# An antibody Fv against an Alteromonadales antitoxin domain

The binder covered a surface of loops and short helical stretches, where exposed aliphatic side chains lay alongside charged residues and accessible backbone. This surface belonged to an antitoxin Xre/MbcA/ParS-like toxin-binding domain-containing protein from Alteromonadales. All structures and effects reported here came from computational prediction, not measurement.

Target sequence: MKTTIQGVEIPQQVIDELMNLFKGNEDMVEDWLIRPKVSLDGVSPLLLLGSVEGINEVLGMLERMKTGDFS

Starting design: VH: EVQLVESGAEVKKPGSSVKVSCMASGGSVSKLIISWVRQAPGQGLEWMGGIVARGPFTNYAQKFQGRVTITADASTSTVYMELSSLRSEDTAVYYCARSIYEDDDDGPMLLPQVWGQGTTVTVSS VL: QSALTQPASLSGSPGQSITISCSGSSSDVRDLAFISWYQQHPGKAPKLIIYDVSKRVSGVSDRLSGSKSGTTASLTISGLQAEDEADYYCSSDNGLMIVVFGGGTKLTVL

The predicted pose of the binder on its target:
Amino acid sequence: MKTTIQGVEIPQQVIDELMNLFKGNEDMVEDWLIRPKVSLDGVSPLLLLGSVEGINEVLGMLERMKTGDFS
Amino acid sequence: EVQLVESGAEVKKPGSSVKVSCMASGGSVSKLIISWVRQAPGQGLEWMGGIVARGPFTNYAQKFQGRVTITADASTSTVYMELSSLRSEDTAVYYCARSIYEDDDDGPMLLPQVWGQGTTVTVSS
Amino acid sequence: QSALTQPASLSGSPGQSITISCSGSSSDVRDLAFISWYQQHPGKAPKLIIYDVSKRVSGVSDRLSGSKSGTTASLTISGLQAEDEADYYCSSDNGLMIVVFGGGTKLTVL
């Protein structure tokens, strides 16, 4: 799995969570990162990963996604 | 519906700077994503840079890195583009354009969808 | 690679179909996943017509369709009409507010 996309370094925790979520499918992980999200007001998760606050927001989003996976 | 209104036409000398404004009005404007695109006479569209107000985040095309600065004033819902060290080849119409949130997470929400009327900047000696 | 290649001009007769190509490099295949198309009539701002490769903006005629194969995206206009005479641009977005436009295609309807 690449650790840098379009010059943005991806935190290892984010990589690990997404690889687990998408069952090792790197293409799905990369697509998720670059695709704008309505829940992020039209920006991509990748854009948010350029700041500490944005990283925390992405990690929170991933935690909520894991909770939905159990229901 | 959101509208974008740009500042008026400008005539500039080589070596100077220009600052074009883009005011968003109508509808909800709280989370602006604005791109600047220029078009020289008889030429194609050229993306210069953009700003995401929520961050804020700015990015610029490599060609303009170091000469362009994009800023926002949330209190007036206005975005500015300043281009320095002007040359005759900078003569163009300068558009601001906003991405619109249309649907679900699958849309290309960073692409310019609502466009200002364009600002003509003429650079001549 | 930051460039998207389009033919400079194309022409067709009323009623014909034409296809405008938009090619990126193989290293940009994922960038082509977010391909959009813009139509620009003389003296007007560009107008988004197709996004996400093939989705039409509301109100855009079903005569216009988009597709992608490999590193090439295509805009097809069937049943050409006079109002289709315009400049057409493809564009892509890399997920970081970096937008790239193709060089544009002048479509003439004769």
């Amino acid at each position: 799995m690449k650790t840098t996309i379009q010059g943005v370094e991806i935190p290892q925790q984010v990589i690990d969570e997404l690889m687990n979520l998408f069952k090792g499918n790197e293409d799905m992980v990369e697509d998720w990162l670059i695709r704008p999200k309505v829940s992020l007001d039209g920006v991509s998760p990748l854009l948010l990963l350029g700041s500490v606050e944005g990283i925390n927001e992405v990690l929170g989003m991933l935690e909520r996604m894991k909770t939905g996976d159990f229901s | 519906e959101v509208q974008l209104v740009e500042s008026g036409a400008e005539v500039k000398k080589p070596g100077s700077s220009v600052k074009v404004s883009c005011m968003a009005s109508g509808g909800s404007v709280s989370k602006l994503i604005i791109s600047w695109v220029r078009q020289a006479p008889g030429q194609g569209l050229e993306w210069m840079g953009g700003i995401v107000a929520r961050g804020p985040f700015t990015n610029y095309a490599q060609k303009f890195q170091g000469r362009v600065t994009i800023t926002a004033d949330a209190s007036t819902s206005t975005v500015y583009m300043e281009l320095s060290s002007l040359r005759s080849e900078d003569t163009a119409v300068y558009y601001c354009a906003r991405s619109i949130y249309e649907d679900d997470d699958d849309g290309p929400m960073l692409l310019p969808q609502v466009w200002g009327q364009g600002t003509t900047v003429t650079v001549s000696s | 690679q930051s460039a998207l290649t389009q033919p400079a001009s194309l022409s067709g007769s009323p009623g014909q179909s034409i296809t405008i190509s938009c090619s990126g490099s193989s290293s940009d295949v994922r960038d082509l996943a977010f391909i959009s198309w813009y139509q620009q009539h003389p003296g007007k701002a560009p107008k988004l017509i197709i996004y996400d490769v093939s989705k039409r903006v509301s109100g855009v005629s079903d005569r216009l369709s988009g597709s992608k194969s490999g590193t090439t995206a295509s805009l097809t206009i069937s049943g050409l009409q006079a109002e289709d005479e315009a400049d057409y641009y493809c564009s892509s977005d890399n997920g970081l507010m970096i937008v790239v436009f193709g060089g544009g295609t002048k479509l003439t309807v004769l």

Residues were numbered sequentially along each chain, without an antibody numbering scheme. At the start, VH lay mainly over target D41 to V43, L47 and L48. VL reached target Q6, V8, E30, D31, I34, R35, S44, L46 and L47. Each variant was made from, and compared with, the best design so far, called the current lead.

## The leucine patch and the loop around target D41

The first variant swapped F to I at position 57 of VH, where the ring rested on target L47 and L48. The swap was predicted to be neutral for binding and was not kept. Isoleucine reached only L47, and VH Y101 lost target D41, suggesting that neither lost contact was essential.

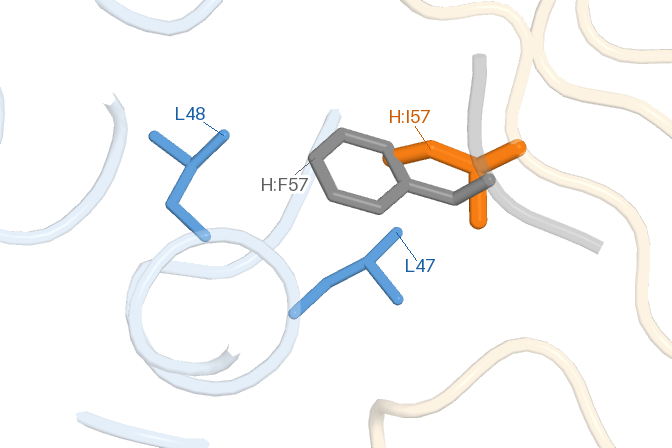
F to I at VH position 57, with the old side chain gray, the new one orange, and target L47 and L48 blue. Each close-up shows one of several predicted models, with close polar atoms joined by dashes; the discussion ignores those that don't recur across predictions.

VL G95, whose backbone hydrogen-bonded to target S44, was changed next. For the variant with G to Y at position 95, predicted affinity declined. No reliable pose emerged, but a tyrosine may not have fitted where the backbone approached the target so closely.

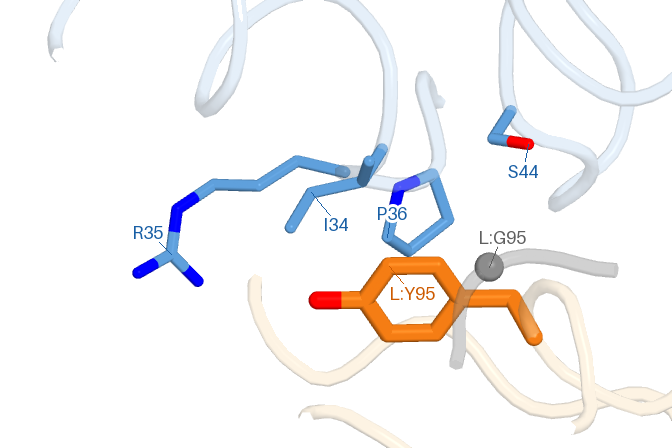
G to Y at VL position 95, with target I34, R35, P36 and S44.

One variant combined R to F at VH position 54, F to W at VL position 34 and N to G at VL position 94. The arginine had formed salt bridges with target D41 and E57, the phenylalanine had lain against target I34 and R35, and the asparagine had hydrogen-bonded to target Q6. Together the swaps weakened predicted binding. The pose was uncertain; losing the polar interactions was a plausible cause, though no swap was isolated.

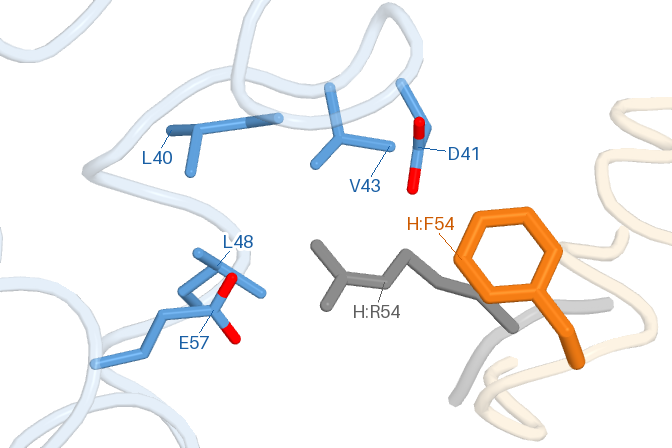
R to F at VH position 54, laid onto the earlier pose, with target L40, D41, V43, L48 and E57.

K to R at VH position 31, a salt-bridge partner of target D41, was paired with V to L at VL position 57, which had no stable target contact. The pair was a predicted loss for binding, leaving the starting design as the current lead. The binder could not be placed with confidence, so contacts offered no explanation.

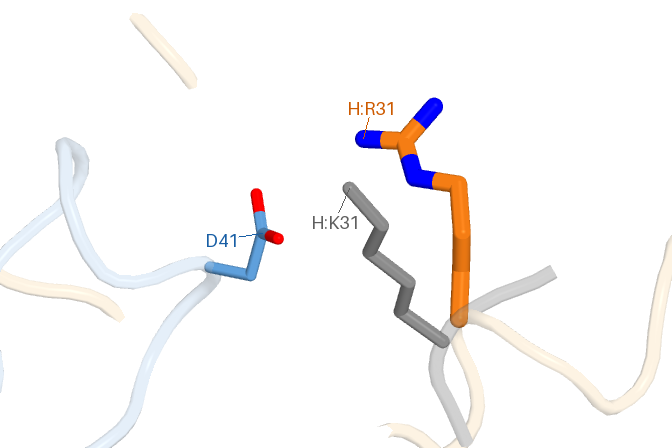
K to R at VH position 31, with target D41.

Three VH swaps followed: I to L at position 33, G to F at position 55 and F to I at position 57. VH I33 had touched target G42, G55 had no lasting contact, and F57 had covered target L47 and L48. Predicted affinity improved, and this variant became the current lead.

In a shifted pose, VH F55 settled against target L40, V43 and L48, while VH I57 kept L47 and VH L33 only grazed D41 and G42. VH R54 gained a hydrogen bond to the target S39 backbone, and VL N94 a backbone hydrogen bond to target Q6. Covering a hydrophobic patch with the new ring probably helped, although the swaps shared the credit.

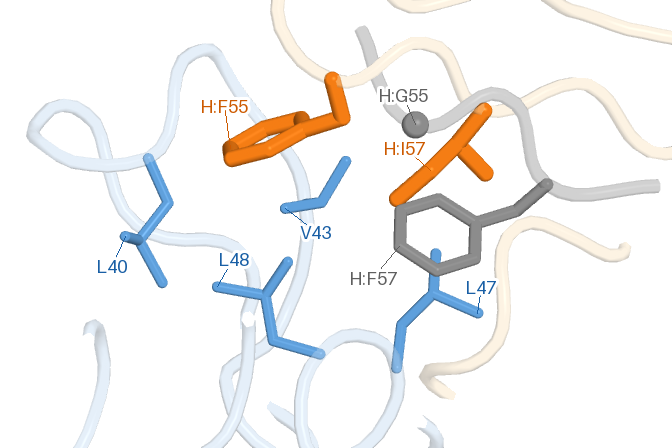
F to I at VH position 57 and G to F at VH position 55, with target L40, V43, L47 and L48.

K to R at VH position 31 was then tested alone, the lysine now only brushing target D41. The swap left predicted binding about as it was and was not retained. Arginine lay against D41 and formed a salt bridge, which perhaps added little because burying charges costs them their hydration.

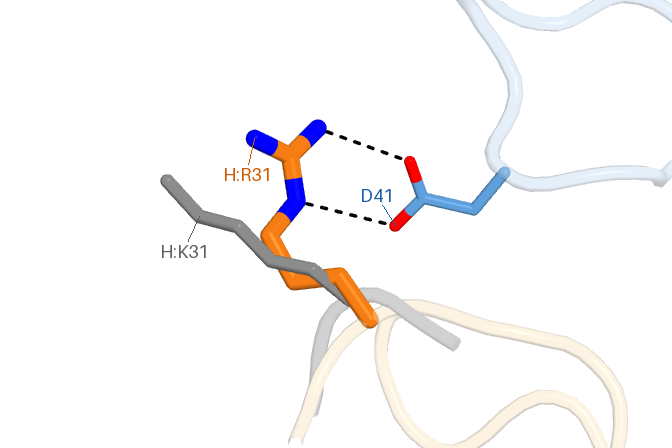
K to R at VH position 31, beside target D41.

## CDR-H3 and the VL contact surface

D to L at VH position 106 altered a CDR-H3 residue with no persistent target contact. The prediction was neutral for binding, and the current lead stood. Leucine also found no partner, consistent with a position outside the interface.

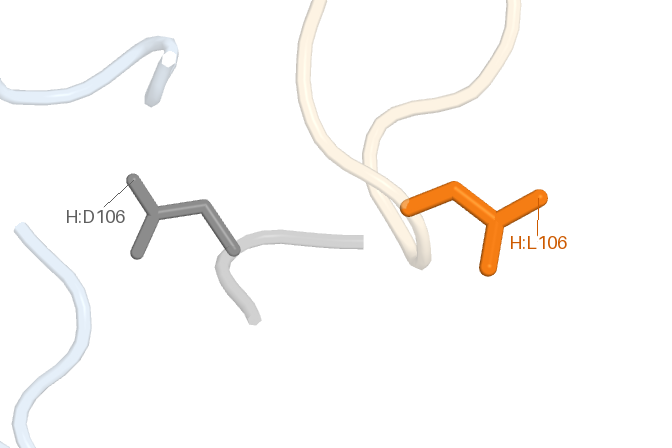
D to L at VH position 106, with the old binder laid onto the new pose and no target residue near enough to draw.

In VL, R to N at position 30 accompanied L to F at position 96. The arginine had paired with target E30, and the leucine had nestled among target Q6, V8, L46 and L47. Predicted affinity declined sharply. No dependable pose was found; an oversized ring, the missing salt bridge or both could have been responsible.

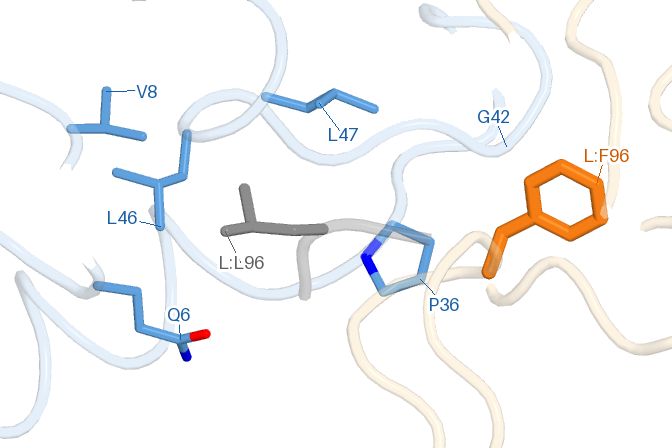
L to F at VL position 96, laid onto the earlier pose, with target Q6, V8, P36, G42, L46 and L47.

Another variant changed the same leucine, L to Y at VL position 96, along with F to M at VH position 55 and D to W at VH position 105. VH F55 had covered target L40, V43 and L48, whereas VH D105 had no regular partner. The combination greatly weakened predicted binding. Its pose was unresolved, but an aromatic residue at VL position 96 was again a suspect.

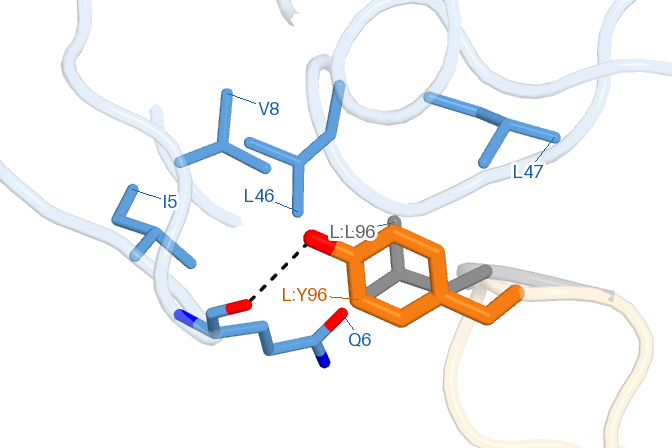
L to Y at VL position 96, with target I5, Q6, V8, L46 and L47.

A to L at VL position 33 lengthened a CDR-L1 side chain that had not consistently reached the target. The swap was a predicted win for binding and entered the current lead. Leucine met target I34, and this added hydrophobic contact likely explained the gain. Nearby, VL R30 shifted its packing from target E30 to Q6, and VL N94 lost a hydrogen bond to Q6.

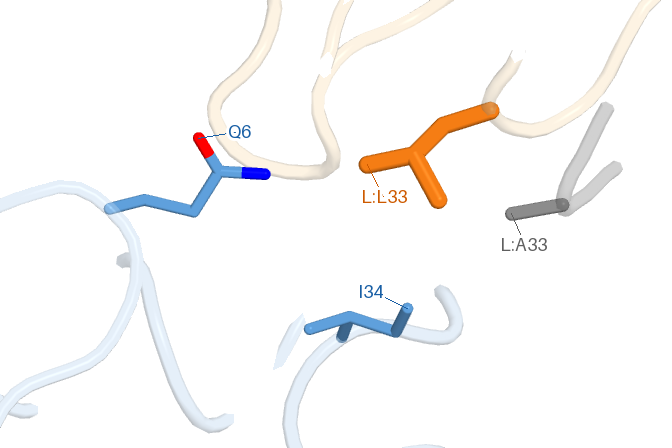
A to L at VL position 33, with target Q6 and I34.

## The VH loops along target K37 to V43

Y to G at VH position 101 was combined with M to L at VL position 97. The old residues had rested on target V38 and L47, respectively. Computed affinity declined. Glycine made no stable contact and leucine scarcely reached L47, so reduced packing at either site could have accounted for the loss.

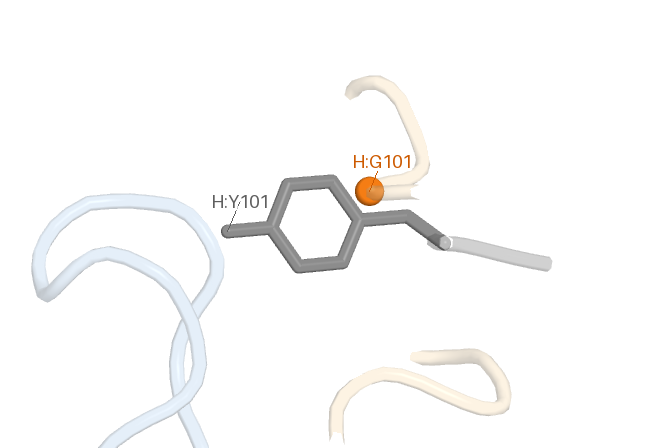
Y to G at VH position 101, with the old binder laid onto the new pose and no target residue within drawing range.

L to I at VH position 33 restored the starting residue where leucine only skimmed target G42. This weakened predicted binding. Isoleucine sat more firmly on G42, but VH F55 lost target L40 and VL R30 lost target Q6. Branching close to the backbone may have nudged the binder away from contacts elsewhere.

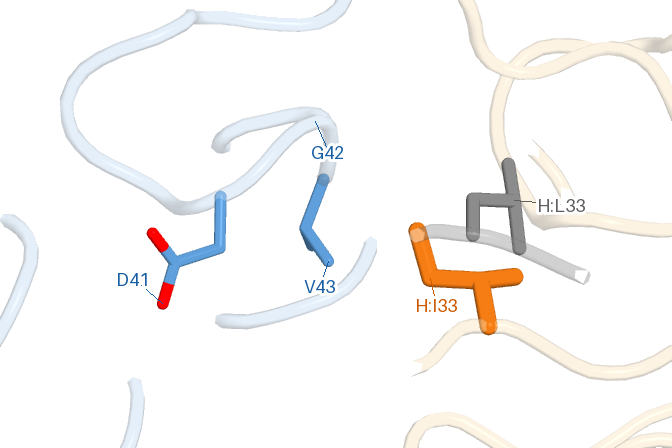
L to I at VH position 33, with target D41, G42 and V43.

Y to M at VH position 101, which touched target V38, came with L to F at VL position 96, which touched target Q6, V8, L46 and L47. The pair was a heavy predicted loss for binding. No trustworthy pose resulted. Every variant with a ring at VL position 96 had fared much worse, suggesting limited room there, although each carried other swaps.

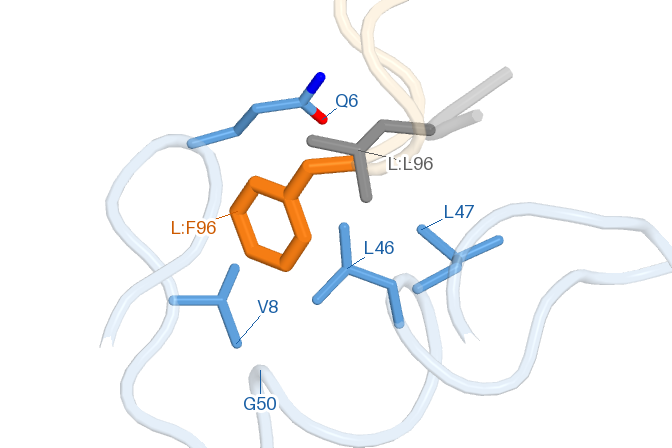
L to F at VL position 96, with target Q6, V8, L46, L47 and G50.

In VH, F to H at position 55 was joined by P to L at position 108. The phenylalanine had covered target L40, V43 and L48, and the proline had touched target V38. Modelled affinity declined. Histidine kept only L48, and leucine lay on target P36. Also lost were the VH R54 bond to target S39, VH Y101 packing on V38 and VL R30 packing on Q6. The smaller, more polar ring probably suited the hydrophobic patch less well, though the proline swap may have contributed.

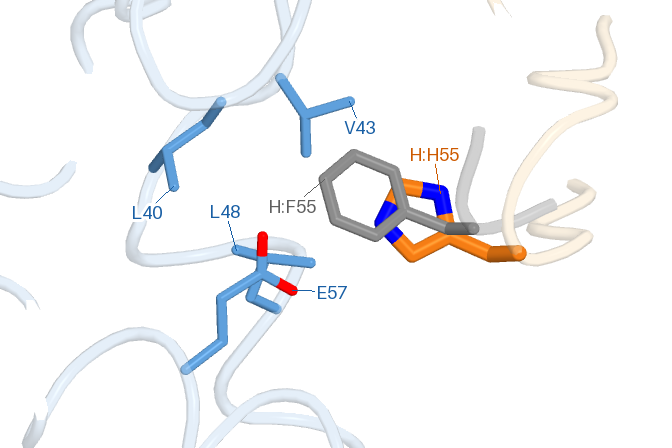
F to H at VH position 55, with target L40, V43, L48 and E57.

Adjacent VH residues were then swapped, P to T at position 108 and M to P at position 109. The proline had rested on target V38, while the methionine had grazed target R35. The pair strengthened predicted binding and was carried into the current lead. Neither new residue held a target contact. Instead, VH D104 came against target K37 and hydrogen-bonded to the backbone of target V38 and S39. Moving the proline along by one position probably reshaped CDR-H3 and brought the aspartate within reach.

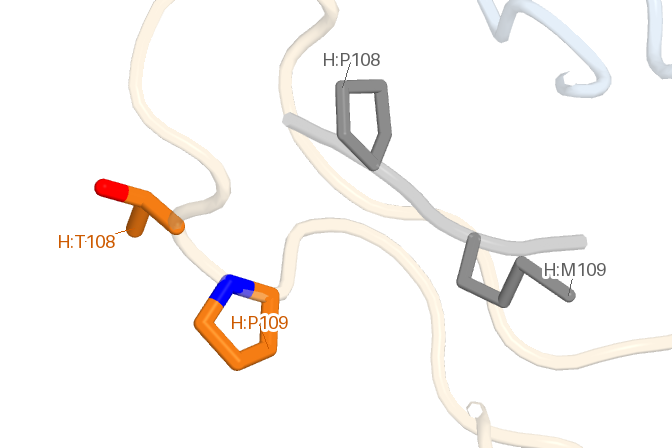
P to T at VH position 108 and M to P at VH position 109, with the old binder laid onto the new pose and no target residue close enough to show.

A further variant combined K to R at VH position 31, L to I at VH position 33 and V to P at VL position 57. The lysine had brushed target D41, the leucine now shared a backbone-to-backbone hydrogen bond with D41, and the valine had no settled contact. The set was a large predicted loss for binding. Arginine formed a salt bridge with D41, isoleucine only grazed D41 and V43, and proline remained unengaged. VH F55 lost target L40, and VH D104 lost its K37 packing and V38 backbone bond. The earlier result at VH position 33 made isoleucine a likely contributor.

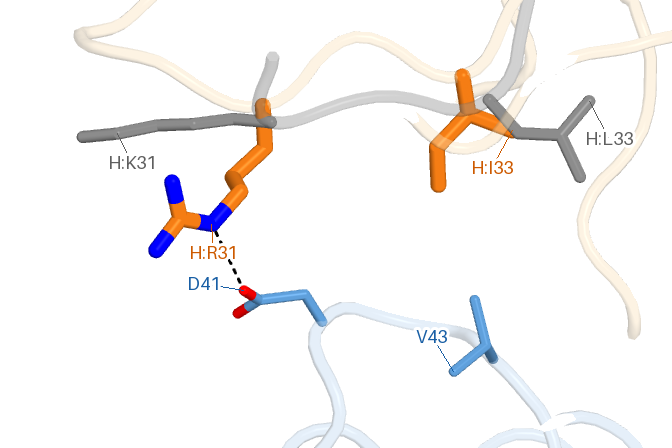
L to I at VH position 33 and K to R at VH position 31, with target D41 and V43 and the old binder laid onto the new pose.

L to I at VH position 33 was also made alone, again replacing the leucine whose backbone bonded to target D41. Predicted affinity declined steeply. Isoleucine lay on target G42 without that bond, VH R54 and D104 both lost their bonds to the target S39 backbone, and VH F55 lost target L40. This swap was thus sufficient for a large loss, apparently by disturbing the fit of several VH loops.

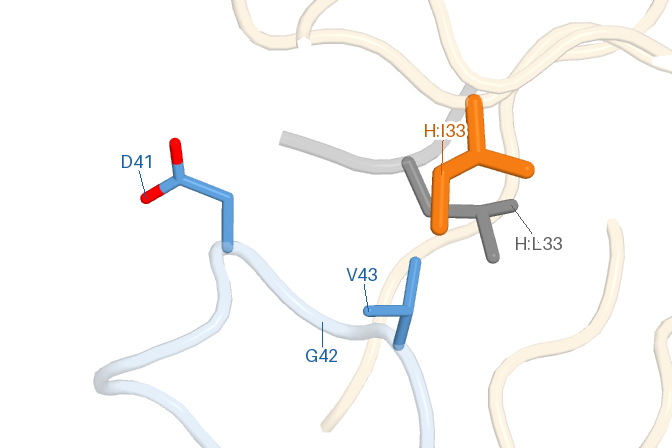
L to I at VH position 33, shown with target D41, G42 and V43.

## The interface as a whole

The best design overall was the variant that introduced VH T108 and P109, which also carried VH L33, F55 and I57 and VL L33. Its predicted binding was far better than that of the starting design, and its interface was modelled with moderate confidence.

Final design: VH: EVQLVESGAEVKKPGSSVKVSCMASGGSVSKLLISWVRQAPGQGLEWMGGIVARFPITNYAQKFQGRVTITADASTSTVYMELSSLRSEDTAVYYCARSIYEDDDDGTPLLPQVWGQGTTVTVSS VL: QSALTQPASLSGSPGQSITISCSGSSSDVRDLLFISWYQQHPGKAPKLIIYDVSKRVSGVSDRLSGSKSGTTASLTISGLQAEDEADYYCSSDNGLMIVVFGGGTKLTVL

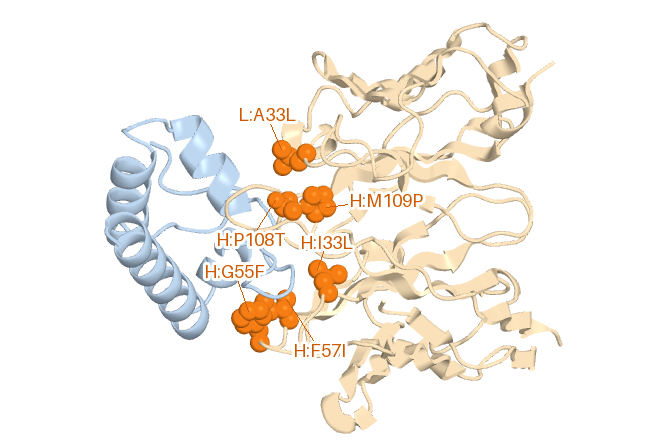
The whole final complex, with the target pale blue, the binder pale orange and side chains that differ from the start as orange spheres.

The predictions favored hydrophobic cover for the target's aliphatic patches. This meant phenylalanine at VH position 55 over target L40, V43 and L48, leucine at VL position 33 against target I34, and leucine at VL position 96 among target Q6, V8, L46 and L47. VH position 57 tolerated either phenylalanine or isoleucine in the starting design.

Along the target loop from K37 to G42, the predictions favored hydrogen bonds to the backbone. These came from VH L33, from VH R54, which also paired with target D41 and E57, and from VH D104 in a loop carrying T108 and P109. An added salt bridge from VH position 31 brought no clear predicted benefit.

The swaps most clearly disfavored were isoleucine at VH position 33, once F55 was present, and tyrosine in place of VL G95. With less certainty, because the swaps came in combinations, the predictions also argued against aromatic residues at VL position 96, against replacing VH R54 or F55, and against giving up the packing of VH Y101 and VL M97.